The target is the ribonuclease E inhibitor RraB from Weeksellaceae.

Target sequence: MSVHTKEDKNWNAYLDLYPNEIDFQSISNRSVLENLERNGDNLSIAREVFHWIYFKNEIERKKYSDKVRKENFEVVEETYDQNIELPFGLKIKRLDHVDYNHIDEYTLYLWQLAKNHNADYDGWETSVEKD

Starting minibinder sequence: SRRRRRRDEEEGLERFRAGEGYEERKAERRALFAKRKQKHEALVEEYLRSQESGDGSMTEEEFERKLEEQNASFYKEIYELVKKFQ

A model of the two together, with the target as the first chain:
Amino acid sequence: MSVHTKEDKNWNAYLDLYPNEIDFQSISNRSVLENLERNGDNLSIAREVFHWIYFKNEIERKKYSDKVRKENFEVVEETYDQNIELPFGLKIKRLDHVDYNHIDEYTLYLWQLAKNHNADYDGWETSVEKD
Amino acid sequence: SRRRRRRDEEEGLERFRAGEGYEERKAERRALFAKRKQKHEALVEEYLRSQESGDGSMTEEEFERKLEEQNASFYKEIYELVKKFQ
Repeated sequence: MSVHTKEDKNWNAYLDLYPNEIDFQSISNRSVLENLERNGDNLSIAREVFHWIYFKNEIERKKYSDKVRKENFEVVEETYDQNIELPFGLKIKRLDHVDYNHIDEYTLYLWQLAKNHNADYDGWETSVEKD
Repeated sequence: SRRRRRRDEEEGLERFRAGEGYEERKAERRALFAKRKQKHEALVEEYLRSQESGDGSMTEEEFERKLEEQNASFYKEIYELVKKFQ
């Protein structure tokens, strides 16, 4: 049983709205955390966390980028691939803690924001951090 | 300098490349959720038929147990899918 933060009252509303997709995101987060720990990671260490989001057009990508920059995310890369359904890609990063209490909060925020922009939140990645 | 990060270790684990495999991951996720929906609807339909006929072919306890089994199987499938694309 894990401890969850209680300072965000709107977090429960997100869970009620998209239960199956939220479960997928939570399980994805756990899988990454398990791999980090298996490799000797100290989850209490803040590190750069990278995220991938895919959009239908540049307008929605720019709106998304503008919003996440206000939350101190940095845009790392913008891509285009005409052969995929959502051809406009975005890679962002921010210094964050990845432990169980932090990772769900901001990944679900980014996921919900993607839904609001008709986009796909593809997931996150980070480095292994020891001591 | 001599200070070295294990960069390949730090960058290669739990990373998703831009565009790489995105459509495949998306398609497999969509297929998994569609399969779950189909199985859930079939189980509910079976239970409702049992209740209308009154023949006792599926009790409420059996329905709940089968629902729990479907959910456990679904979460296992999600986990395996996530691991596949790490």

All structures and outcomes below are model predictions, and none has been checked by experiment.

## Round 1: E14V, A18G

With E14V and A18G, the binder outperforms the starting design in silico. In its strand, E14 lay against target L36, whereas V14 finds no steady partner. In the following loop, A18 met target W52, while G18 only grazes target Y54. The binder repositions, bringing its F74 to target P19 and its L81 to target F24, which may matter more than either local change. This design becomes the current lead.

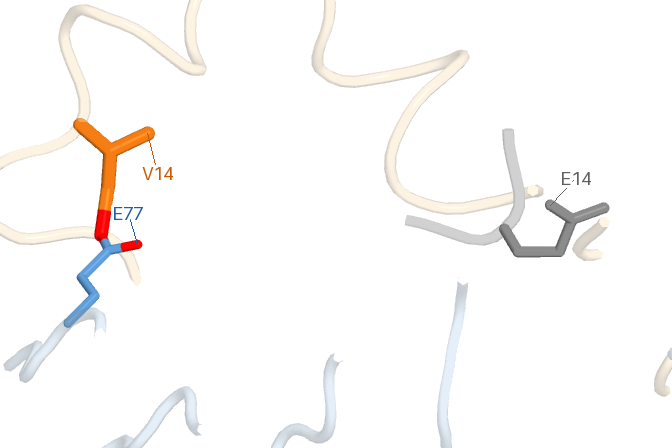
E14V near target E77, with the old binder overlaid on the new pose (old side chain gray, new orange, target residues blue). Dashes in these pictures mark polar contacts in a single prediction; the text goes by what most predictions agree on, which may be fewer bonds.

## Round 2: L67V, L81I

L67V and L81I, both in binder helix 3, leave predicted affinity about the same. Position 67 trades target Y14 for L17 and Y18, and position 81 loses target F24. As the binder shifts, its helix 2 reaches target W11 and Y14, possibly compensating. Neither substitution is kept.

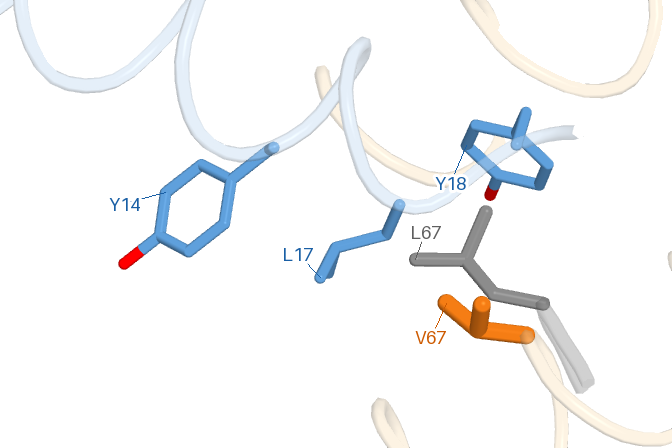
L67V with target Y14, L17 and Y18.

## Round 3: Y22R, E64L

Y22R with E64L is far less likely to bind, by the model, and is discarded. Binder Y22, in helix 2, rested against target Y54, D120 and D122 and hydrogen-bonded to D120; E64 had no steady partner. No reliable binding mode emerges. Losing the aromatic ring is the likelier cause, though the pair is not separated.

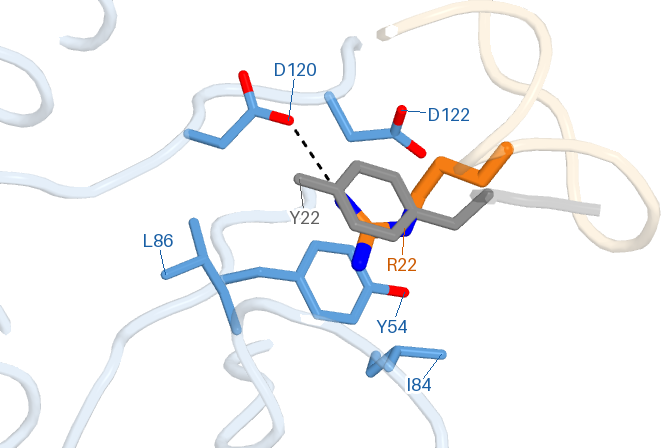
Y22R with target Y54, I84, L86, D120 and D122.

## Round 4: R29E, Q86K

Under R29E and Q86K, the modelled interaction gets much weaker, and the lead stands. Binder R29, in helix 2, touched target F24 and formed a salt bridge with D120, while the terminal Q86 hydrogen-bonded to target S31 and N35. The variant cannot be placed with confidence. Glutamate would plausibly repel target D120, but replacing Q86 could also contribute.

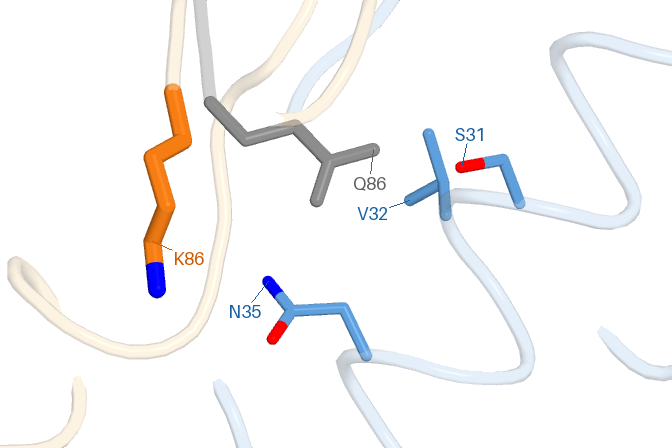
Q86K with target S31, V32 and N35.

## Round 5: H40E, F63L

H40E and F63L make no clear difference in silico and are not retained. In helix 2, binder H40 brushed target Y14, whereas E40 lies against L15. In helix 3, L63 reaches target W11, where F63 had no steady partner. The binder shifts and adds further contact with that tryptophan, without evident benefit.

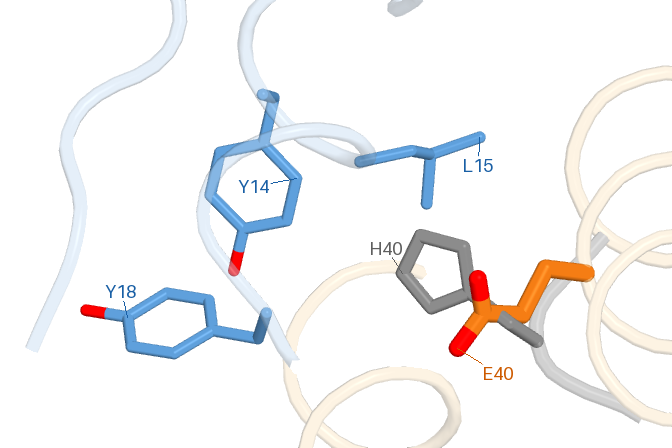
H40E with target Y14, L15 and Y18.

## Round 6: R15F, Y22W

The combination of R15F and Y22W is predicted to bind far worse and is dropped. Binder R15, in the strand, had no steady contact in the current lead, while Y22 occupied the site around target Y54 and D120. With no dependable model of the complex, the contacts cannot show which substitution is responsible.

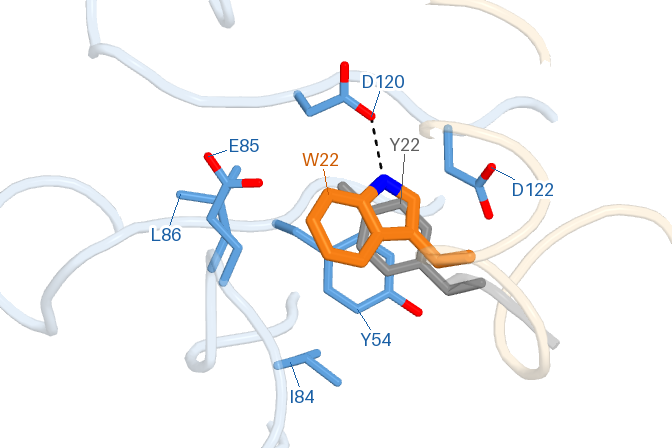
Y22W with target Y54, I84, E85, L86, D120 and D122.

## Round 7: R25Q, F33L

With R25Q and F33L in helix 2, predicted affinity decreases. Neutral Q25 cannot keep the salt bridge to target D122. Binder F33 spanned target N20, E21 and F24, but the smaller L33 reaches only E21. Either loss could outweigh the contacts gained as the binder moves, and the lead is unchanged.

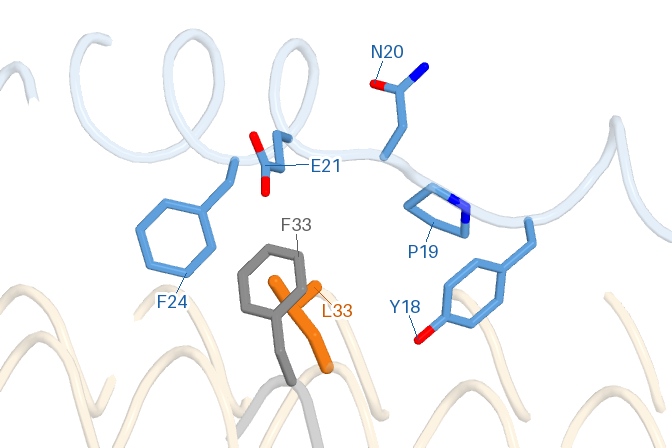
F33L with target Y18, P19, N20, E21 and F24.

## Round 8: E23T, V82L

E23T with V82L underperforms in silico and is set aside. In helix 2, the shorter T23 only skims target I84, which E23 lay against. In helix 3, L82 extends beyond target S28 to I27 and S31, but neighboring binder L81 loses target F24. Added bulk here may come at the expense of existing packing.

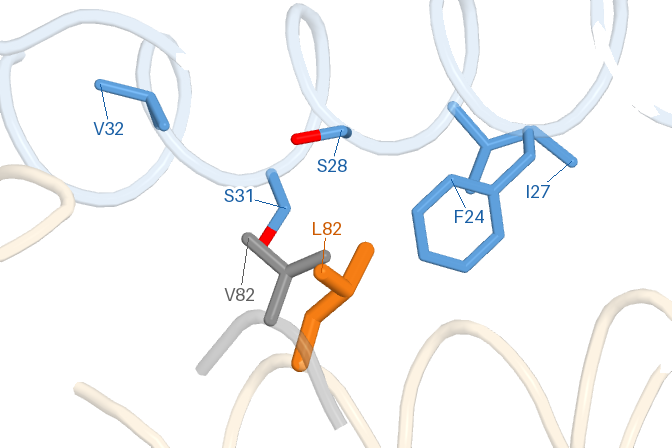
V82L with target F24, I27, S28, S31 and V32.

## Round 9: R17G, L48R

R17G and L48R make the modelled interaction stronger, and both are carried forward. Binder R17 only grazed target W52; G17 also lightly approaches target D122, G123 and W124. Glycine's flexibility may let the loop settle closer, since binder G18 gains a backbone hydrogen bond to target D122. In helix 2, R48 meets target W11, where L48 had no steady partner, and H40 now hydrogen-bonds to the backbone of target Y14. Either end of the shifted interface could supply the gain.

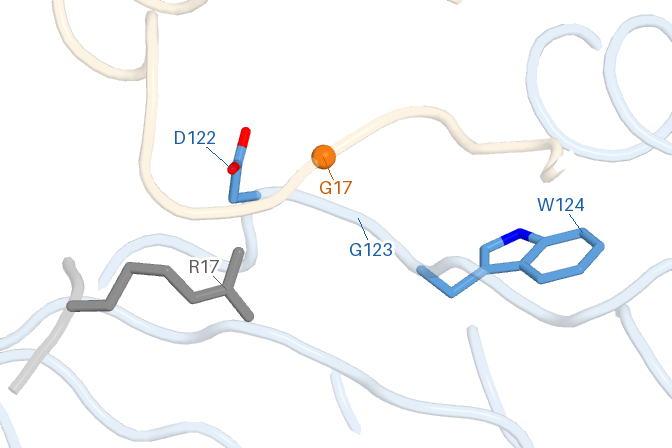
R17G with target D122, G123 and W124, the old binder overlaid on the new pose.

## Round 10: R7K, R29N

R7K with R29N is less likely to bind, by the model, so the lead stays. Position 7, in helix 1, has no steady target contact in either form. Binder N29 keeps target F24 but loses the salt bridge to D120. Although binder K26 picks up that aspartate, the result suggests that a long, positive side chain suits position 29.

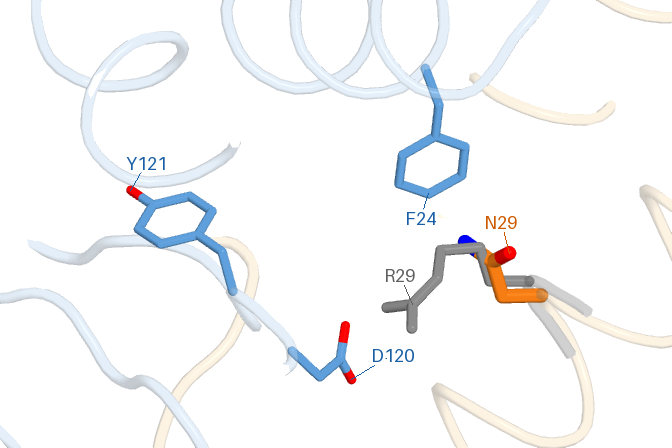
R29N with target F24, D120 and Y121.

## Round 11: R4H

R4H leaves the modelled interaction essentially unchanged and is not adopted. Neither arginine nor histidine at this helix 1 position holds a contact with the target.

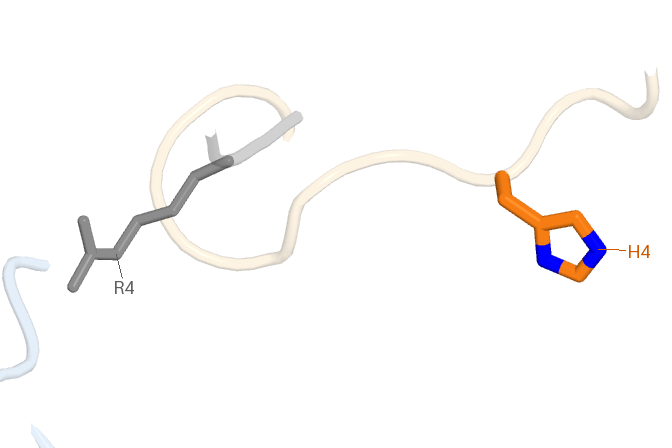
R4H, with the old binder overlaid on the new pose and no target residue near enough to draw.

## Round 12: G19P, R29K, Q51V

G19P, R29K and Q51V together increase predicted affinity, giving a new lead. Binder P19 exchanges a backbone hydrogen bond to target Y54 for contact with W52, and may stiffen the loop. K29 gives up target D120 but stays positive, lying against target F24 and the acidic E21. V51, in helix 2, offers target W11 a nonpolar partner in place of glutamine. Their individual contributions are unresolved.

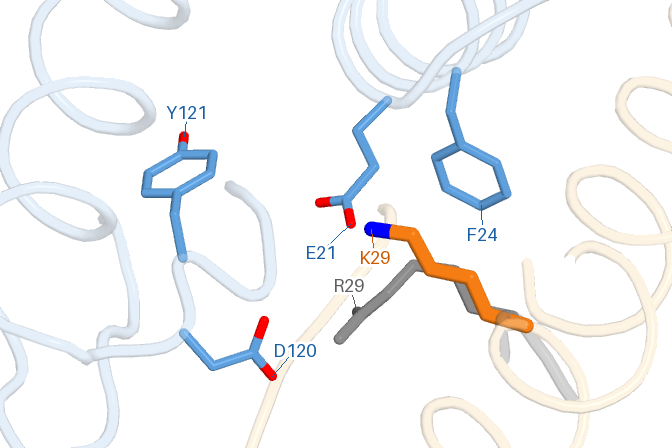
R29K with target E21, F24, D120 and Y121.

## Round 13: Y22W

Y22W alone is predicted to bind better and joins the current lead. Tryptophan preserves tyrosine's contacts with target Y54, I84, D120 and D122, including a hydrogen bond to D120, and its larger ring also reaches E85 and L86. Elsewhere, binder K37, N71 and F74 gain target Y18. Fuller occupation of the site probably helps, so the loss in round 6 likely reflects R15F or the earlier background.

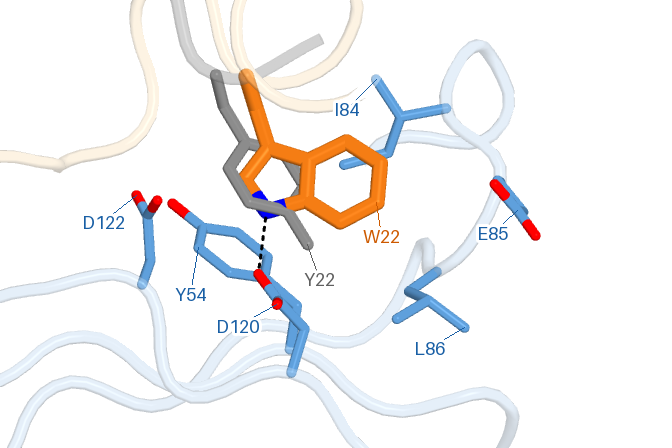
Y22W with target Y54, I84, E85, L86, D120 and D122.

## Round 14: H40F

H40F weakens the modelled interaction and is not kept. Phenylalanine still lies against target L15 and Y18, but it loses L17 and cannot supply histidine's hydrogen bond to the backbone of target Y14. Binder K37 and V44 lose contacts too. Since glutamate was tolerated in an earlier background, the position may favor polar side chains.

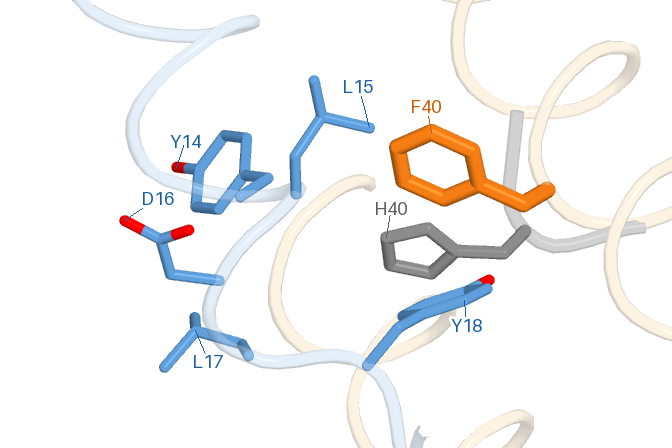
H40F with target Y14, L15, D16, L17 and Y18.

## Round 15: L13R, F33M, Q86M

The design with L13R, F33M and Q86M underperforms the lead in silico and is discarded. In the binder strand, R13 adds a salt bridge to target E125. However, M33 loses target F24, as leucine did, and M86 replaces hydrogen bonds to target S31 with nonpolar contact at S31, V32 and N35. Either loss might offset the new charge pair.

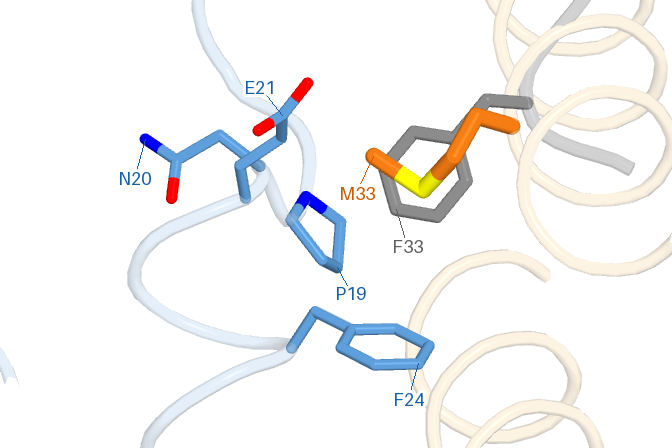
F33M with target P19, N20, E21 and F24.

## Round 16: F16L, K37R, L67F

F16L, K37R and L67F lower predicted affinity, and none is retained. Binder L16 keeps its backbone pairing with target W124 but trades F24 for V32. R37 only brushes target Y18, which K37 lay against. F67 adds target Y14, while binder H40 and N71 lose interactions with target L17. Poorer packing around target F24 or L17 and Y18 may be responsible.

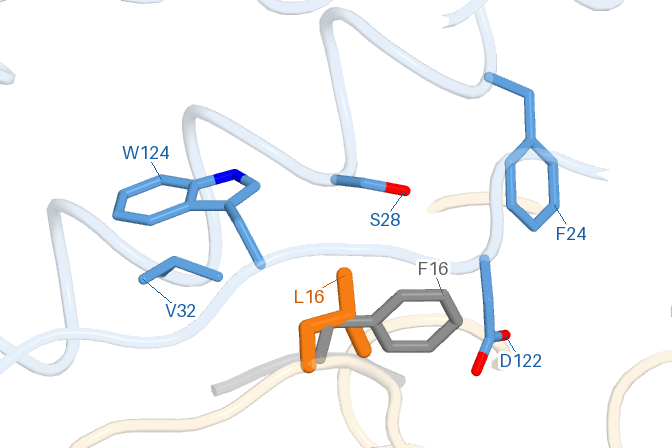
F16L with target F24, S28, V32, D122 and W124.

## Overall result

The best design, from round 13, carries E14V, R17G, A18G, G19P, Y22W, R29K, L48R and Q51V. It is predicted to bind far better than the starting design, with a confidently modelled interface.

Final sequence: SRRRRRRDEEEGLVRFGGPEGWEERKAEKRALFAKRKQKHEALVEEYRRSVESGDGSMTEEEFERKLEEQNASFYKEIYELVKKFQ

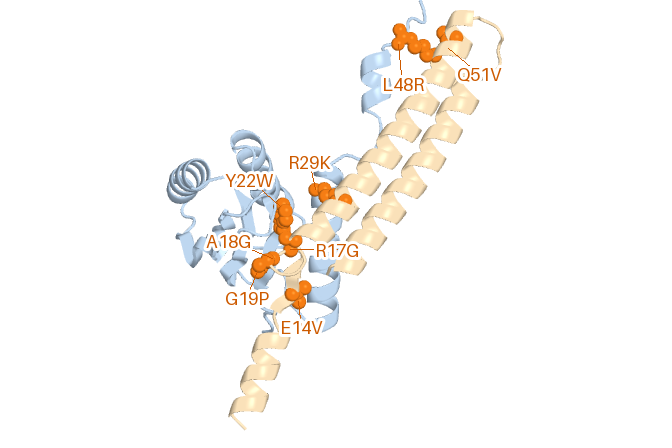
The final complex, with the target pale blue, the binder pale orange and side chains that differ from the start as orange spheres.

## What the predictions favor

The predictions favor a binder strand whose V14 and F16 pair by backbone with target T126 and W124, followed by a compact glycine and proline turn. Position 22 suits a large aromatic that hydrogen-bonds to target D120, with tryptophan the clearest isolated gain. Positive side chains at binder 25, 26, 29 and 30 complement target D122, D120, E21 and E85.

Binder F16 and F33, with I78, L81 and V82, surround target F24. Binder Y47, R48 and V51 cover target W11, while H40 and Q86 provide hydrogen bonds to target Y14 and S31.

Phenylalanine at binder position 40 is best avoided. On evidence from combined substitutions only, so are arginine at 22, phenylalanine at 15, loss of positive charge at 25 or 29, nonaromatic residues at 16 or 33, and replacement of Q86.